# Side-chain replacements in a nanobody designed against Regulator of nucleoside diphosphate kinase

The starting design was a 118-residue nanobody (VHH) that sat across acidic helices and a neighbouring strand of its target, Regulator of nucleoside diphosphate kinase. All structures and binding effects described here were computed, not measured.

Target sequence: MVVRTIYITEYDVSRLEDLLELAKEFNYRDRDDLKKLEEELSVAKVVDSKDIPPNIVTMNSKFRLRDLNADKEMVLTLVFPKDANIEKGKISVVSPIGTATLGYSVGDTIEWNIRSAAKKFKIEEILYQPEAAGDFHL

Starting design: EVQLVESGGGLVQPGGSLRLSCAASGFDFEYSYMSWVRQAPGKGLEWIGRISGSGRTKYNPSLKSLVTISRDNSKNTLYLQMNSLRAEDTATYYCARRFIFFSGIPYWGQGTTVTVSS

Predicted starting complex, target first:
């Protein structure tokens, strides 16, 4: 299986590692979204928060995503599960869209299956990246 | 294209020490988390620990006092120092790109065998 290399901050890796450890303790072994996240983290290029390129979707980044099939755009914020709120556009990192966007850059096209249909999405813009704004606590 | 080659295994007496090496190529080693895992005969994989690109470590609590993971980014090499070895430490030792809690290890080496016997 070919896993695309993503960029992620060391701070984000640390918090995501804690999330995955908790999920393992509750025996969620059959969760495909957790397995996919874990696989991406295993091959990720990990950099310090101050060195992350500003065009990368990081935790708590707000970004514009275009559904290439429907030609519609969405504005989403990538969050940890406890902060998820789909009505406010806050998507969990362990959701299909969240897992597919973490660590990817503006211009990247993402493909994944929704209800057995392949969907293509494009990351069009980072509206807010905590690291680029100097918000290293987020 | 990713290659991980372990070395340094062999026969060692109980109470002895051994340092294993893992030569890495085909990826940006200095930006990658690396792990050691082991598999004793007839048993499953046991995670030993991992080390960040900058050298920060996390260990399996049951092994923390017995092992030290280090790396030399200039040589693309990962190390496992083992001390006070016991018969139960007999295993094949593998280096891997970061351990995975829920899925298999996507990139790991061929292993090096350590036998602890009098």

Numbering runs sequentially along each chain rather than by an antibody scheme. In CDR1, D28 formed a salt bridge with target K45, and Y31 lay against the strand. In CDR2, R50, R56 and K58 paired with target E17, E10 and E21, respectively. In CDR3, R97 and Y107 met target V43, while F101 and F102 covered target L20 and K24. Each variant was built from and compared with the best design so far, called the parent.

## 1. F99D

F99D in CDR3 ranked lower than the parent. F99 had only grazed target S42, and the variant had no reliable pose. Nearby target carboxylates may have repelled the aspartate.

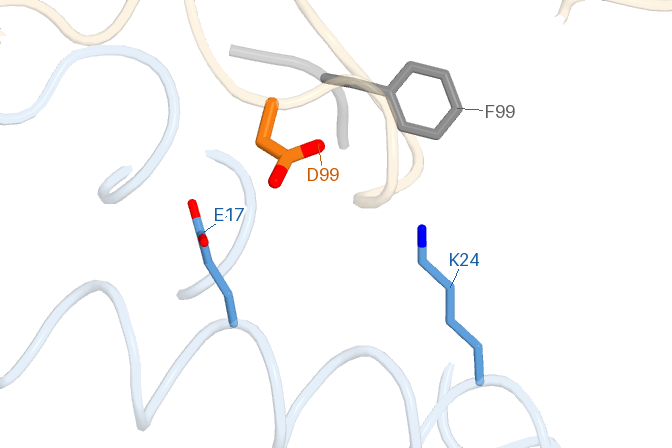
F99D is shown near target E17 and K24, with the old side chain gray, the new one orange and target residues blue. In every panel, a dashed line is a polar contact in that particular model; the text follows the consensus of the predictions, so the two can differ.

## 2. Y33N

Y33N in CDR1 left predicted affinity about the same and was not kept. Tyrosine had rested against target V13 and V46, whereas asparagine only brushed these and E17. Binder F101 also lost contact with target E17. The tyrosine ring appeared dispensable in this parent.

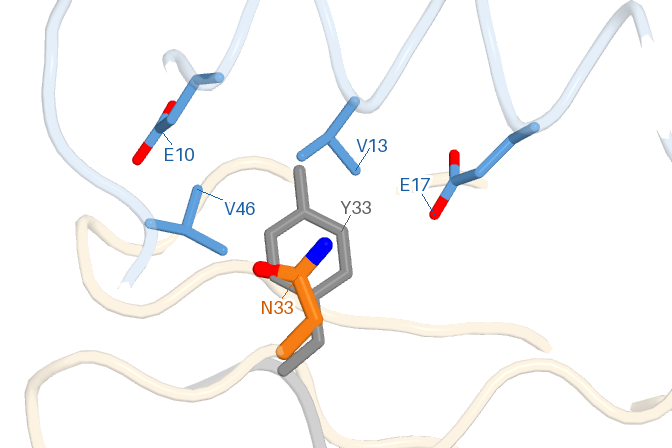
Y33N is shown with target E10, V13, E17 and V46.

## 3. D28F, Y33N, F101Y, S103E

Together, D28F, Y33N, F101Y and S103E underperformed in silico, leaving the pose uncertain. D28F removed the charge paired with target K45, and S103E added an acid near target E38. Either could have contributed.

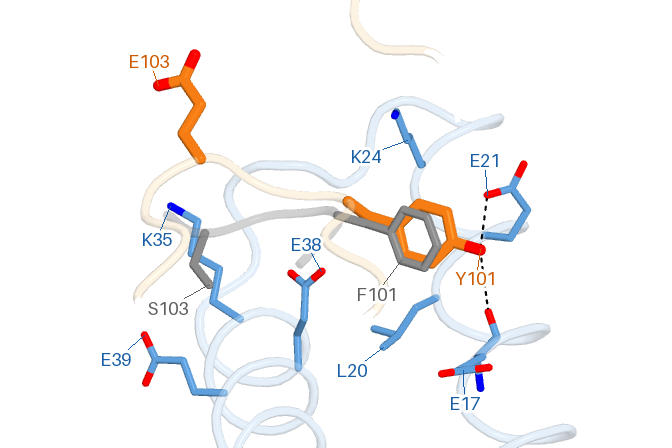
F101Y and S103E are shown with target E17, L20, E21, K24, K35, E38 and E39.

## 4. R50N, K58H

Predicted affinity decreased with R50N and K58H. The original residues had formed salt bridges with target E17 and E21. The variant could not be placed reliably, plausibly because CDR2 lost positive charge facing an acidic helix.

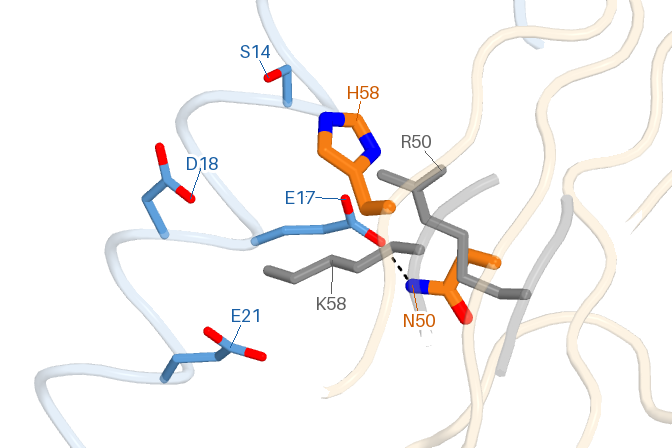
R50N and K58H are shown with target S14, E17, D18 and E21.

## 5. S54M, R97S, F101W, F102T

The variant carrying S54M, R97S, F101W and F102T ranked far lower. R97 had hydrogen-bonded to the backbone of target V43, and both phenylalanines had covered target L20. With no dependable pose and several simultaneous changes, the cause remained unresolved.

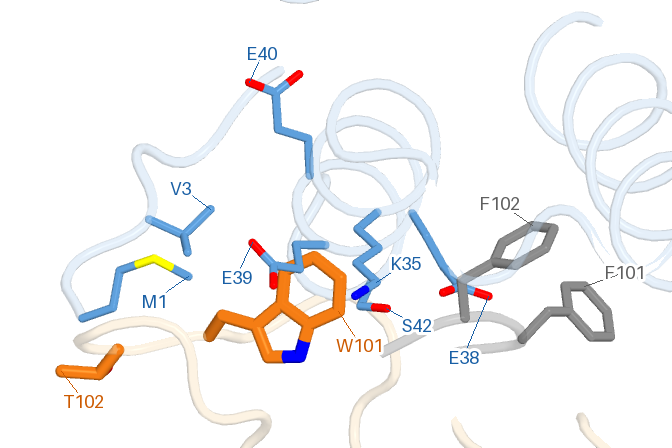
F101W and F102T, overlaid on the parent's pose, are shown near target K35, E38, E39, E40 and S42.

## 6. D28N, S52I, I100E, F102L

Combining D28N, S52I, I100E and F102L decreased predicted affinity, and no clear pose emerged. The replacements removed the charge facing target K45, the hydroxyl bonded to target E10 and the ring against target L34. They also added an acid near target E38.

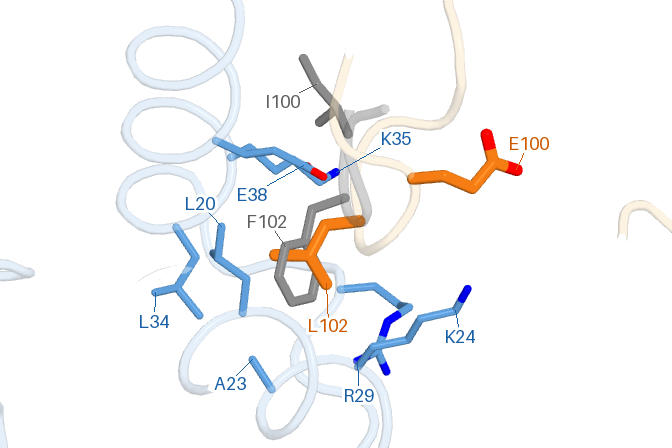
I100E and F102L are shown with target L20, K24, R29, L34 and E38.

## 7. F99L

F99L outperformed the parent in silico and was carried forward. Phenylalanine had only skimmed target S42, whereas leucine settled against target E17, although binder Y107 lost contact with target V43. A smaller, branched hydrophobe apparently fitted better than either the ring or the aspartate.

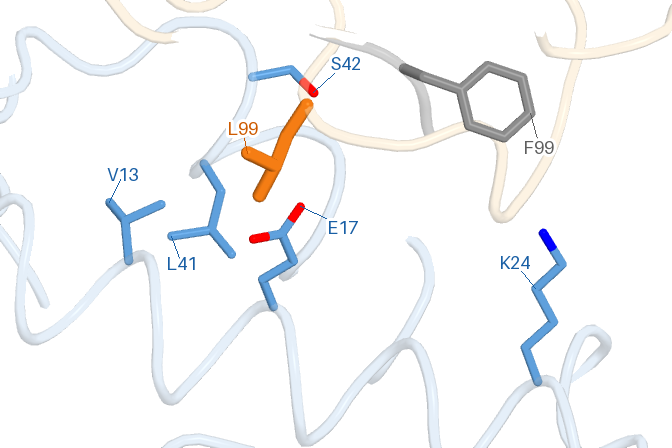
F99L is shown with target V13, E17, K24, L41 and S42.

## 8. Y33W, G53Y, L99F, G104K

Predicted affinity decreased sharply with Y33W, G53Y, L99F and G104K, and the pose was undefined. This set reversed the favourable leucine replacement, enlarged the ring beside target V13 and V46, and added bulk at two glycines without stable target contacts. Crowding was a possible cause.

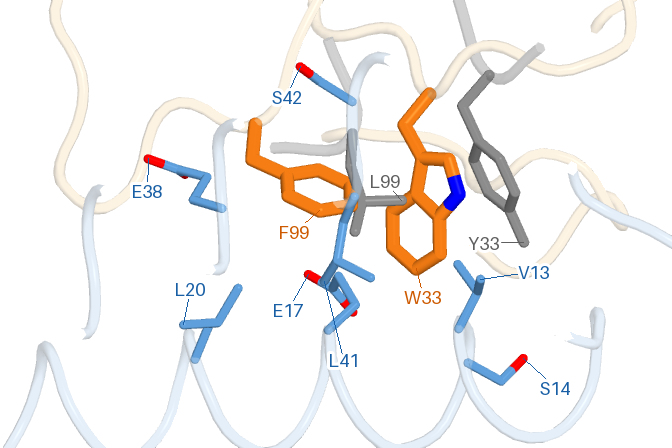
Y33W and L99F are shown with target V13, E17, L20, E38, L41 and S42.

## 9. Y31K, K58E

Y31K with K58E ranked far lower and gave no trustworthy pose. Y31 had lain against target K45 and V47, sharing a backbone hydrogen bond with V46, while K58 had no persistent contact in this parent. Each new charge may have faced a like charge on the target.

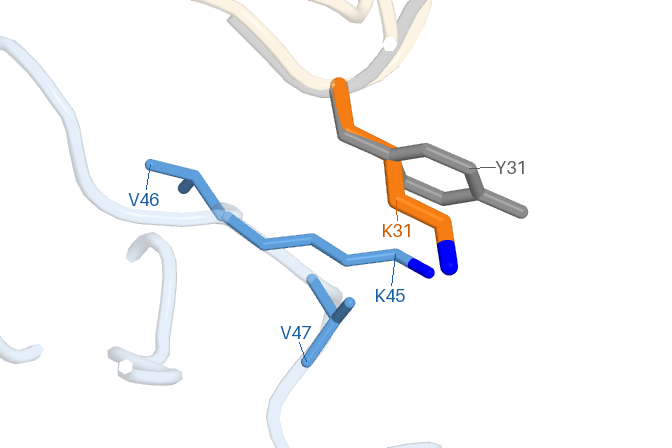
Y31K, overlaid on the parent's pose, is shown with target K45, V46 and V47.

## 10. R50L

R50L alone underperformed greatly in silico, with no settled pose. Leucine could not reproduce arginine's salt bridge to target E17, suggesting that this charge pair anchored CDR2.

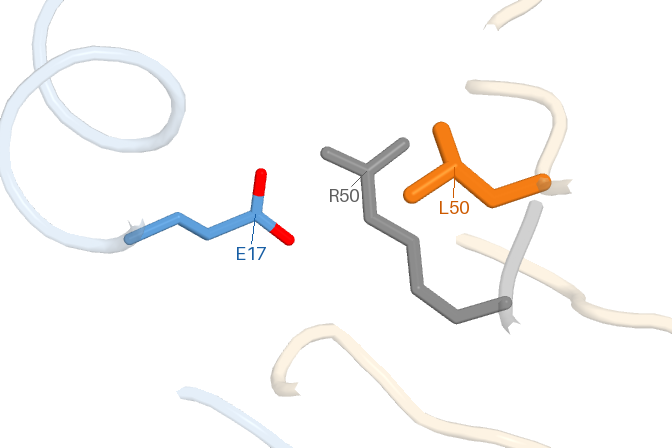
R50L is shown with target E17.

## 11. F102I

F102I decreased predicted affinity. Phenylalanine had contacted target L20, A23, K24, R29, L34, K35 and E38. Isoleucine retained only the packing against E38 and lost the backbone hydrogen bond to it, although binder Y107 regained target V43. The shorter side chain probably could not span this patch.

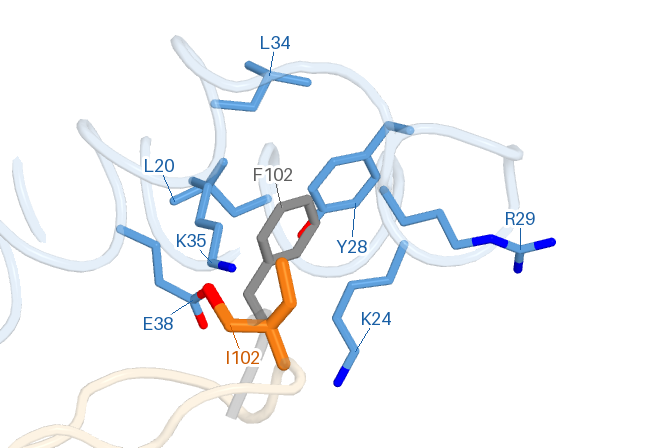
F102I is shown with target L20, K24, Y28, R29, L34, K35 and E38.

## 12. Y31N, K58R, F101Y, S103N

The combination of Y31N, K58R, F101Y and S103N ranked far lower and lacked a reliable placement. It removed the ring against target K45 and V47 and replaced a serine that now hydrogen-bonded to target E38. Neither effect was isolated.

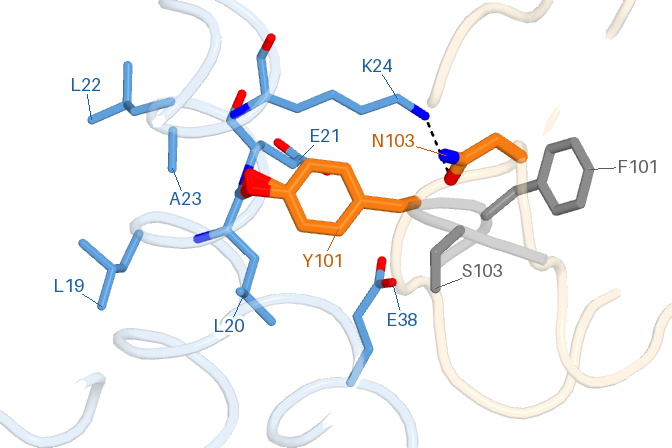
F101Y and S103N are shown with target L19 through K24 and E38.

## 13. S52E, I100K

With S52E and I100K, predicted affinity decreased steeply and the pose became uncertain. S52 had hydrogen-bonded to target E10, which glutamate might repel. I100 had lightly touched target E17 and E38, but a lysine near those acids did not rescue the variant.

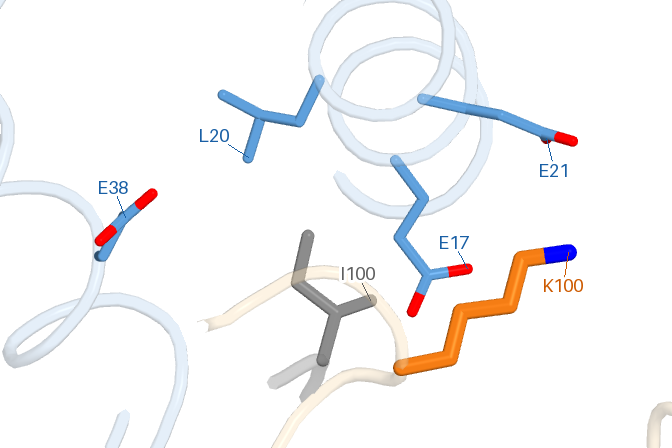
I100K is shown with target E17, L20, E21 and E38.

## 14. D28E, G53P

D28E with G53P ranked far higher and became the parent. The longer E28 kept the salt bridge to target K45 and added packing against it. P53 reached target V46, where glycine had made no lasting contact, and may also have stiffened CDR2. Binder Y33 and S52 gained packing against target E10, while binder R56 lost its salt bridge there and F102 lost target K35. The two contributions were not separated.

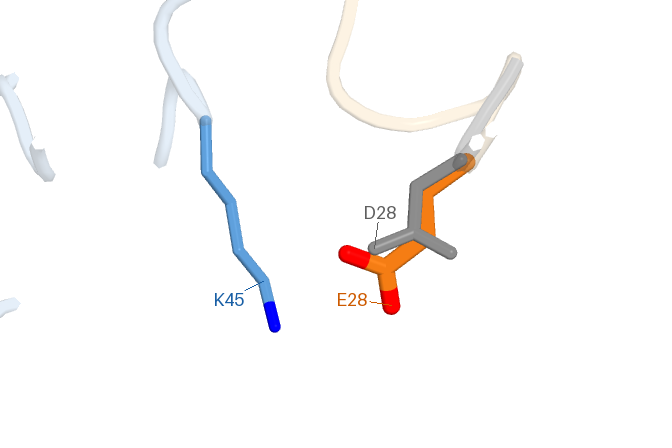
D28E is shown with target K45.

## 15. R56D, R98G, I100F, F101S

R56D, R98G, I100F and F101S together outperformed the parent in silico, and all were retained. F100 kept isoleucine's contacts with target E17, L20 and E38 and added L41. Binder positions 56 and 98 remained marginal. S101 gave up backbone hydrogen bonds to target K24 and E38, binder L99 lost one to target S42, and F102 lost target K24 and L34. Fuller packing at position 100 may have outweighed these losses.

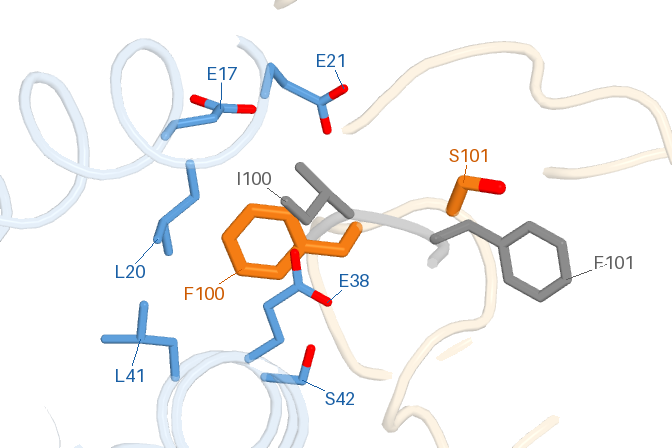
I100F and F101S are shown with target E17, L20, E21, E38, L41 and S42.

## 16. Y33W

Y33W alone caused a large decrease in predicted affinity. Both rings lay against target V13 and V46, so the contacts did not explain the result. Given the earlier tolerance of asparagine, excess bulk was a possible reason.

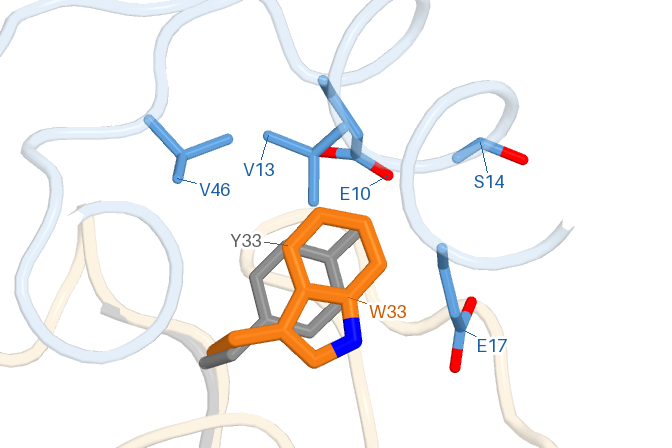
Y33W is shown with target E10, V13, S14, E17 and V46.

## 17. I105M, P106I

I105M with P106I ranked about level with the parent and was not adopted. Position 105 still only grazed target S42, and I106 lost proline's contact with target V43. This part of CDR3 appeared tolerant.

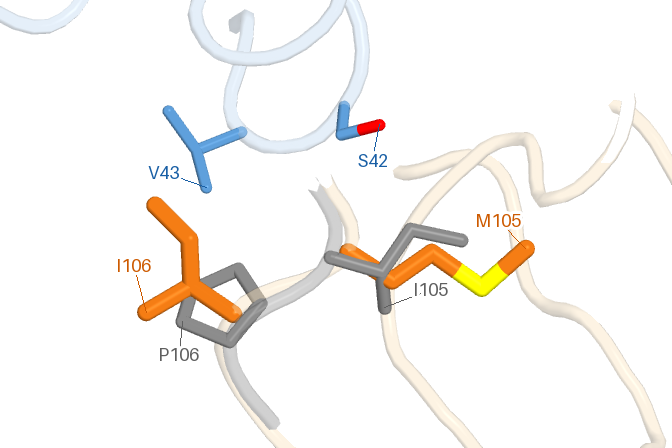
I105M and P106I are shown with target S42 and V43.

## Final design and target preferences

Variant 15 was the best design overall, carrying D28E, G53P, R56D, R98G, F99L, I100F and F101S. It ranked far higher than the start, and its interface was predicted with confidence.

Final sequence: EVQLVESGGGLVQPGGSLRLSCAASGFEFEYSYMSWVRQAPGKGLEWIGRISPSGDTKYNPSLKSLVTISRDNSKNTLYLQMNSLRAEDTATYYCARGLFSFSGIPYWGQGTTVTVSS

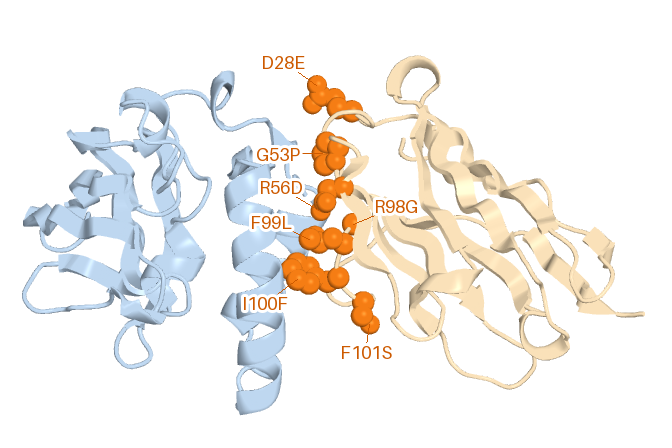
The final complex is shown with the target pale blue, the binder pale orange and side chains that differ from the start as orange spheres.

Along the target's strand, the predictions favoured an acid at binder position 28 facing K45, tyrosine at 31 against K45 and V47, and proline at 53 against V46. The acidic helix suited positive charges and small hydroxyl groups. Binder R50 paired with target E17, K58 with target E17 and D18, and S52 and S54 hydrogen-bonded to target E10. Of these, only R50 was tested alone.

In CDR3, the predictions favoured leucine at 99 and phenylalanine at 100 over target E17 and L41, supported by binder R97 at target V43 and S103 at target E38. F102 mattered in an earlier parent but was not among the final contacts. The clearest changes to avoid, according to the predictions, were loss of arginine at 50, tryptophan at 33 and aspartate at 99. Replacing Y31 or S52 was also disfavoured, though both were tested only alongside other changes.